Target, the type I-A CRISPR-associated protein Csa5 from Thermoproteota: MSFDSIVKMLRKFVLCEQYSFVDRLANATSKEVVEAALYEALRASRVSGEICEGVTPYIANEDEIKELLEVLDKDLNEGLDLAKKIAIKALSIPVRREGSKE

Starting binder: SEAERQARRDKRELFRLAREFEADQREFRRVDRKTRKKIRKAMREGDEEEQERVAAKGQKKLRRIHKKLKSLFLRMVEILGRLFEYARAQQ

The site was largely helical. At one end, the target's Met1, Phe3, Ile6, Met9, Leu10, Phe13 and Val14 formed a hydrophobic surface. Beyond it lay Tyr19 and Asp23, then a helix ending in Leu91 and Ser92 and a loop beginning at Ile93. The binder laid two helices across these surfaces.

All structures and binding effects here are model predictions, and experiments might show otherwise. Each variant was compared with the parent, the best design up to that point.

## Variant 1: position 14

Changing leucine 14 to tyrosine, in the binder's first helix, was predicted to make binding much weaker. Leu14 had rested against the target's Phe3 and Ile6, whereas the variant could not be placed reliably on the target. The larger ring and its hydroxyl probably fitted this hydrophobic spot poorly. The starting design remained the parent.

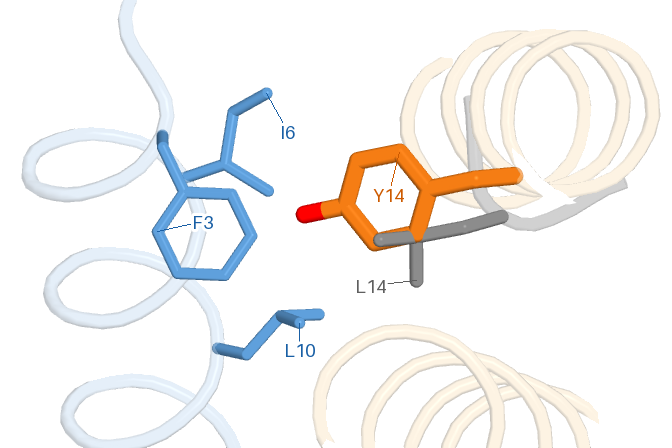
Leucine 14 to tyrosine near the target's Phe3, Ile6 and Leu10, with the old side chain gray, the new one orange and target residues blue. In every panel, a dashed line is a polar contact in that particular model; a bond that most other predictions lack is treated as absent in the text.

## Variant 2: position 22

Glutamate 22 to glutamine, also in the first helix, left predicted binding about the same. Both side chains lay against the target's Met1 and Met9, neutral partners with no evident need for a charge. Elsewhere, the binder's Arg33 came near the similarly charged target Arg97. The substitution was not kept.

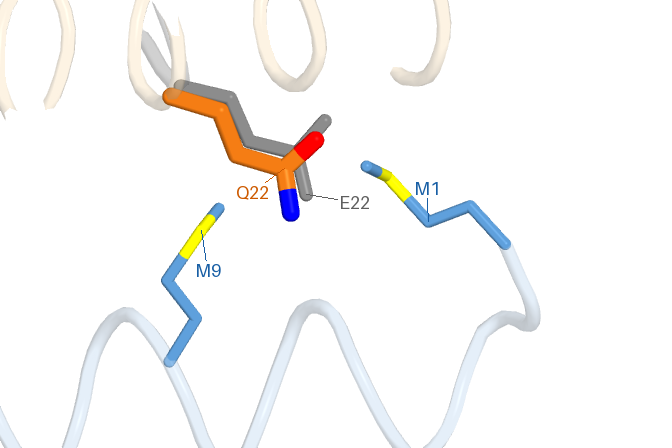
Glutamate 22 to glutamine beside the target's Met1 and Met9.

## Variant 3: position 80

With leucine 80 changed to methionine in the second helix, the binder was predicted to bind about as tightly as the parent. Met80 retained the contact with the target's Phe3 but lost Val7, and the binder's Leu83 slipped off Phe3. These outlying contacts seemed to matter little. Leucine stayed.

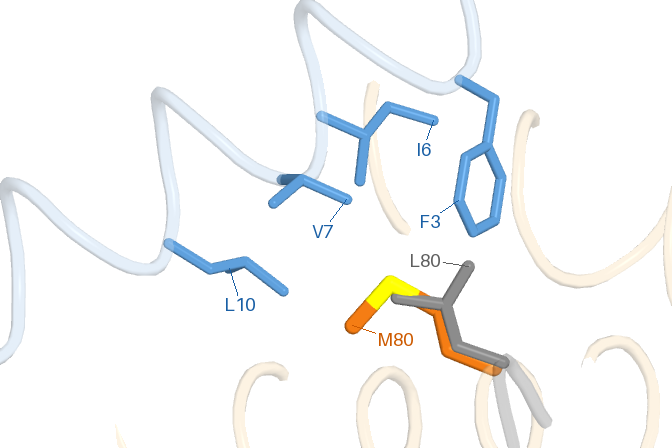
Leucine 80 to methionine near the target's Phe3, Ile6, Val7 and Leu10.

## Variant 4: positions 21 and 28

Phenylalanine 21 to leucine and phenylalanine 28 to tryptophan, both in the first helix, together gave much weaker predicted binding. In the parent, Phe21 covered the target's Met9, Leu10 and Phe13, while Phe28 met Tyr19. No dependable complex emerged for the variant. Lost coverage at 21 or crowding at 28 could have been responsible, and both substitutions were dropped.

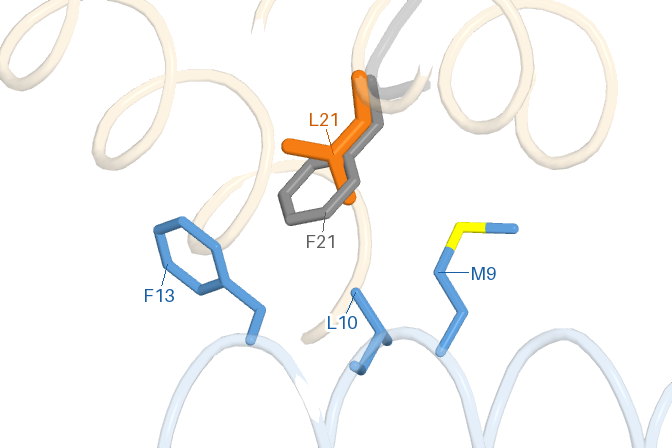
Phenylalanine 21 to leucine by the target's Met9, Leu10 and Phe13.

## Variant 5: positions 59 and 73

A variant combining glutamine 59 to lysine with phenylalanine 73 to methionine, in the second helix, was predicted to bind more weakly. Position 59 kept its backbone hydrogen bond to the target's Tyr19 and gave up contact with Leu91. The lysine added packing against Tyr19, a salt bridge to Asp23 and a hydrogen bond to Asn27. Met73 preserved the contacts with the target's Leu10, Phe13 and Val14. The new polar bonds may not have repaid the cost of shedding water, though neither substitution was isolated. The pair was discarded.

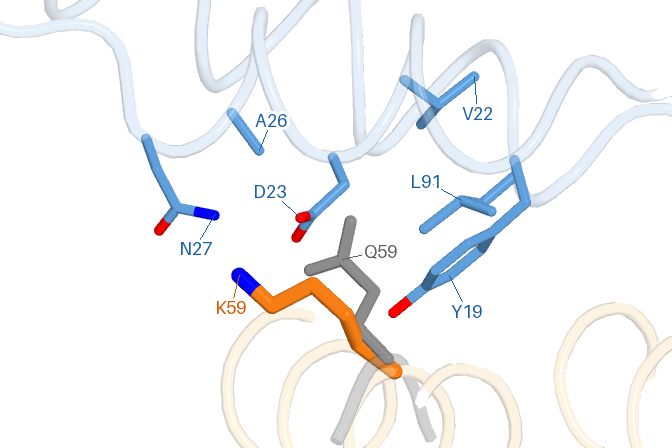
Glutamine 59 to lysine among the target's Tyr19, Asp23, Asn27 and Leu91.

## Variant 6: position 15

Predicted binding hardly moved when phenylalanine 15, in the first helix, became glutamine. The ring's contacts with the target's Met1, Ser2, Phe3 and Ile6 gave way to a hydrogen bond to the Met1 backbone, and the binder's Ala18 lost touch with Met1. The bond may have compensated, or packing at the target's chain end may have been worth little. The parent was unchanged.

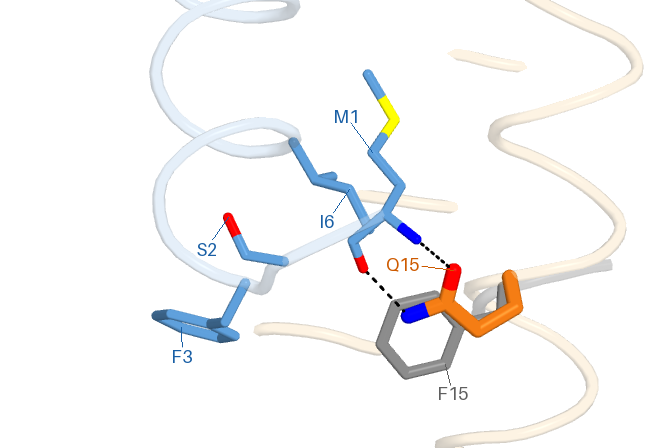
Phenylalanine 15 to glutamine beside the target's Met1, Ser2, Phe3 and Ile6.

## Variant 7: positions 36 and 40

Arginine 36 to threonine with arginine 40 to serine weakened predicted binding. From the first helix, Arg36 had hydrogen-bonded to the target backbone at Ala90 and Ile93, and Arg40 at Ser92. They also lay against Leu91, Ser92, Pro94 and Val95. Thr36 bonded to the Leu91 backbone and touched Ser92, which Ser40 only grazed. The binder's Met43 and Gln59 lost contacts with Ser92 and Leu91, respectively. Long, positive side chains probably suited the exposed carbonyls at this helix end, and both arginines were retained.

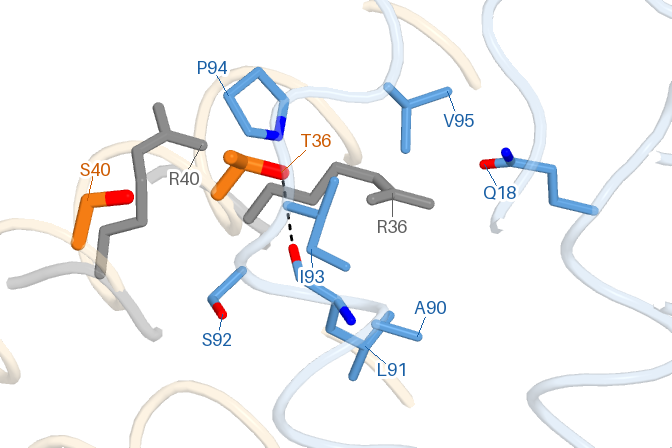
Arginine 36 to threonine and arginine 40 to serine along the target's Ala90 to Val95.

## Variant 8: position 73

Phenylalanine 73 to alanine was predicted to make little difference to binding. The small side chain still reached the target's Phe13 from the second helix, but no longer Leu10 or Val14. Neighboring binder residues may have covered this patch well enough without the ring. Alanine was not adopted.

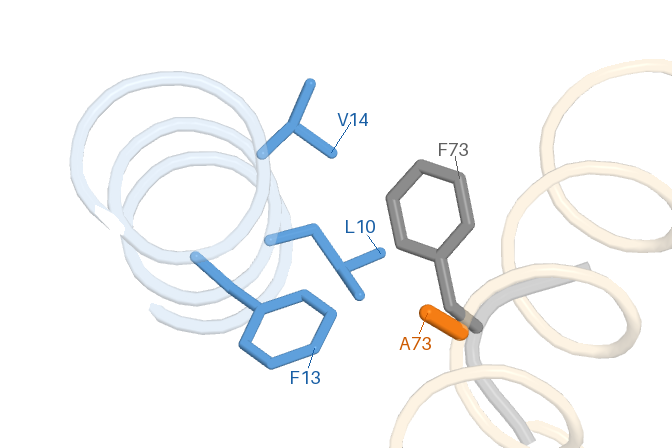
Phenylalanine 73 to alanine facing the target's Leu10, Phe13 and Val14.

## Variant 9: position 22

The binder with glutamate 22 changed to glycine roughly matched the parent in predicted binding. Contacts with the target's Met1 and Met9 disappeared, and nothing lasting replaced them. Together with the glutamine result, this suggested that the side chain contributed little. Glutamate stayed.

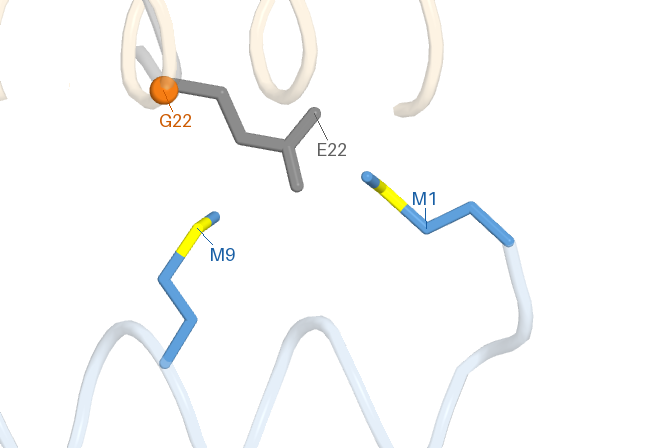
Glutamate 22 to glycine near the target's Met1 and Met9.

## Variant 10: position 39

Isoleucine 39 to tyrosine, in the first helix, caused a large drop in predicted binding. Ile39 had nestled against the target's Leu91 and Ser92, but tyrosine met only Ser92. The binder's Arg40 also lost its hydrogen bond to the Ser92 backbone and its packing against Ser92 and Pro94. The bulky ring probably pushed this part of the interface apart. It was rejected.

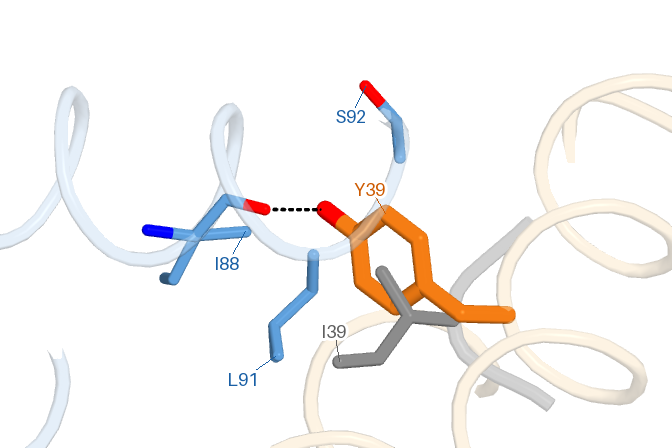
Isoleucine 39 to tyrosine by the target's Ile88, Leu91 and Ser92.

## Variant 11: position 62

Leucine 62 to arginine, in the second helix, produced no clear change in predicted binding. Both residues leaned on the target's Tyr19. Arginine's hydrocarbon stem could plausibly stand in for leucine, while its charge found no partner. The parent was retained.

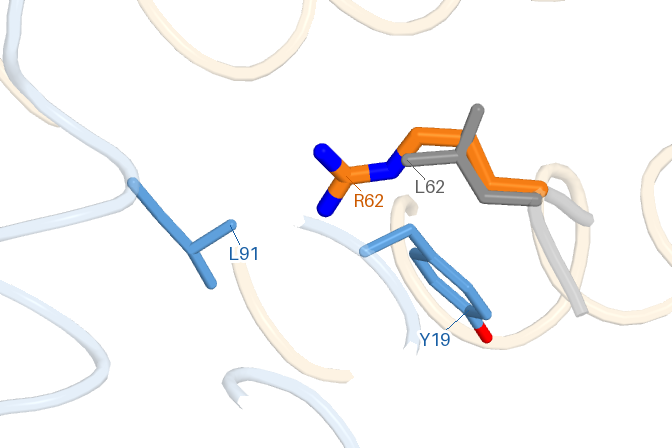
Leucine 62 to arginine near the target's Tyr19 and Leu91.

## Variant 12: position 73

After phenylalanine 73 was changed to leucine, predicted binding was essentially level with the parent's. Leucine preserved the contacts with the target's Leu10, Phe13 and Val14. As with alanine, an aromatic ring appeared unnecessary here, but replacing it brought no gain and was not carried forward.

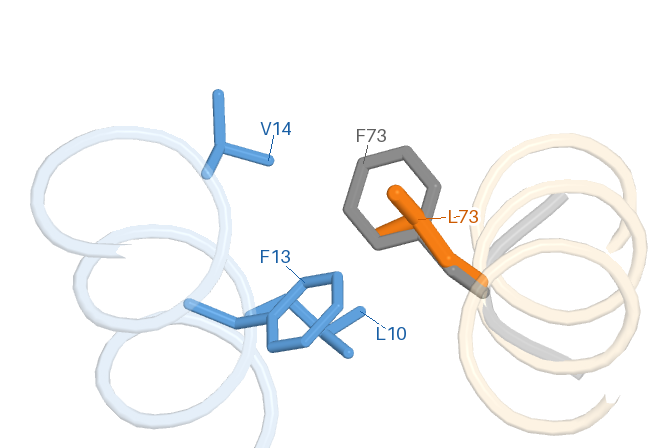
Phenylalanine 73 to leucine facing the target's Leu10, Phe13 and Val14.

## Variant 13: positions 21 and 73

Changing both phenylalanine 21 and phenylalanine 73 to tyrosine gave a binder predicted to bind more weakly. Tyr21 kept the target's Met9 and Phe13 but lost Leu10, while the binder's Tyr73 kept its predecessor's contacts. Hydroxyls can be costly on a hydrophobic surface. The lost contact hinted at position 21, but tyrosine at 73 had not been tested alone. Neither was kept.

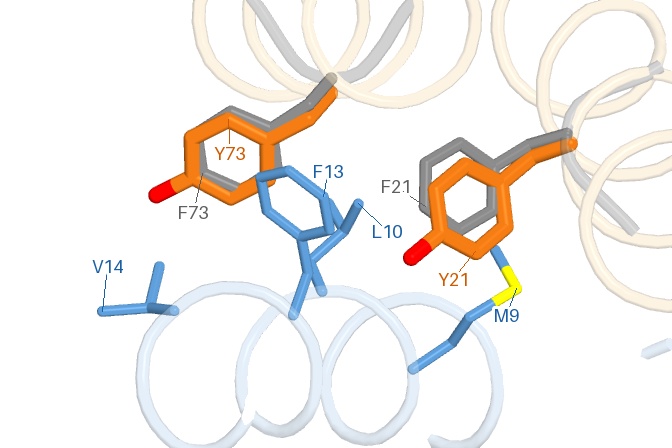
Phenylalanines 21 and 73 to tyrosine over the target's Met9, Leu10, Phe13 and Val14.

## Variant 14: positions 14 and 52

Leucine 14 to tyrosine, paired with glutamate 52 to aspartate in the second helix, was predicted to bind far more weakly. The parent's Leu14 had touched the target's Phe3 and Ile6, and its Glu52 had touched Lys84, but the variant's placement was uncertain. Tyr14 alone had done the same, so little could be learned about Asp52. The starting design was still the parent.

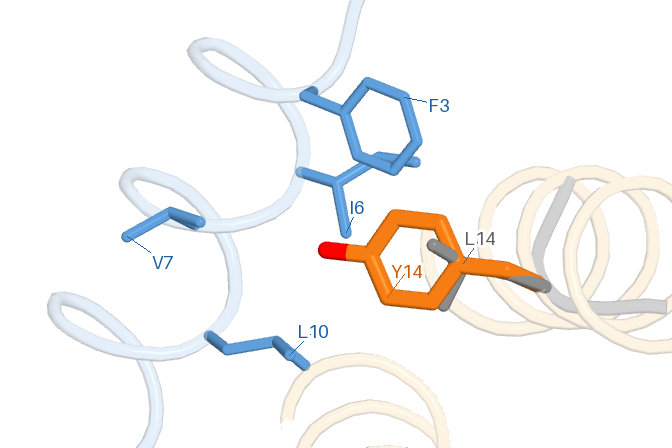
Leucine 14 to tyrosine, with the variant laid onto the parent's pose, near the target's Phe3, Ile6, Val7 and Leu10.

## Variant 15: positions 59 and 70

Glutamine 59 to leucine and lysine 70 to glutamine, in the second helix, together made predicted binding tighter. Leu59 kept the backbone hydrogen bond to the target's Tyr19 and the contact with Leu91, and added packing against Tyr19 and Asp23. Gln70 touched the target's Phe13, as lysine had. The binder's Arg29 also gained a salt bridge to target Glu98. A nonpolar side chain between Tyr19 and Leu91 was a plausible source of the gain, although the credit could not be divided. This variant became the parent.

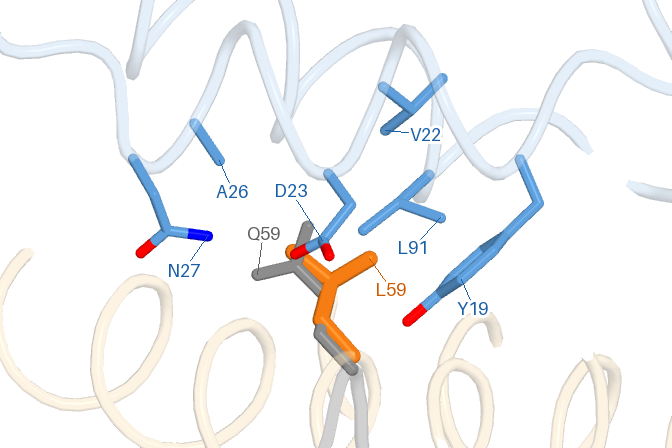
Glutamine 59 to leucine among the target's Tyr19, Asp23 and Leu91.

## Variant 16: position 62

Leucine 62 to methionine was predicted to bind more tightly than the new parent. Like leucine and the earlier arginine, methionine lay against the target's Tyr19, so the contacts did not explain the difference. Its flexible, uncharged, sulfur-containing chain may have fitted the ring better. The substitution was kept.

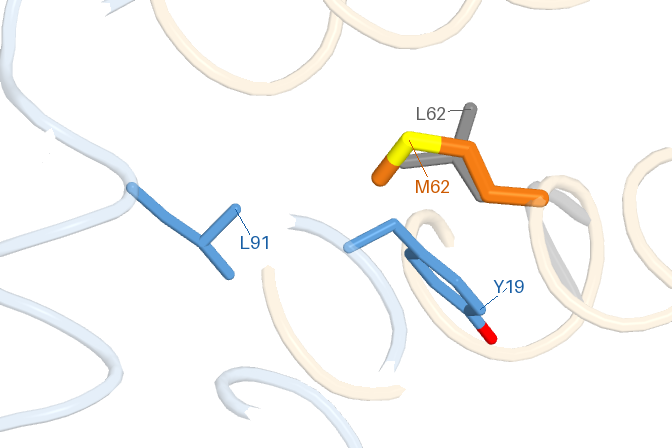
Leucine 62 to methionine near the target's Tyr19 and Leu91.

## The resulting design

The best design carried Leu59, Met62 and Gln70, and was predicted to bind much more tightly than the starting binder, in a confidently modelled complex.

Final binder: SEAERQARRDKRELFRLAREFEADQREFRRVDRKTRKKIRKAMREGDEEEQERVAAKGLKKMRRIHKKLQSLFLRMVEILGRLFEYARAQQ

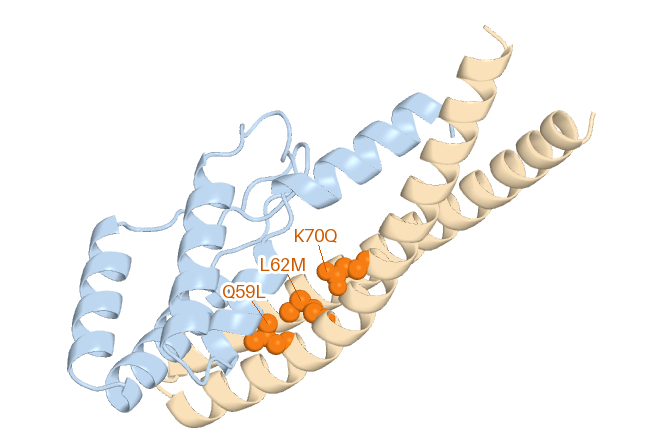
The whole final complex, with the target pale blue, the binder pale orange and side chains that differ from the start as orange spheres.

## What this target wants

On the hydrophobic surface from the target's Phe3 to Phe13, the predictions favored leucine at binder position 14 and, less conclusively, phenylalanine at 21. Around the target's Tyr19, they favored retaining Phe28 and using nonpolar Leu59 and Met62, with Leu59 tested only alongside Gln70. At the target's Ala90 to Ile93, they favored a compact Ile39 and the pair Arg36 and Arg40, which reached the backbone.

Binder positions 15, 22, 73 and 80 tolerated the single substitutions tried, without gain. The predictions argued most strongly against tyrosine at 14 or 39 and against Leu21 combined with Trp28. They also disfavored shortening both arginines, adding hydroxyls at both 21 and 73, and pairing Lys59 with Met73, despite its added polar bonds.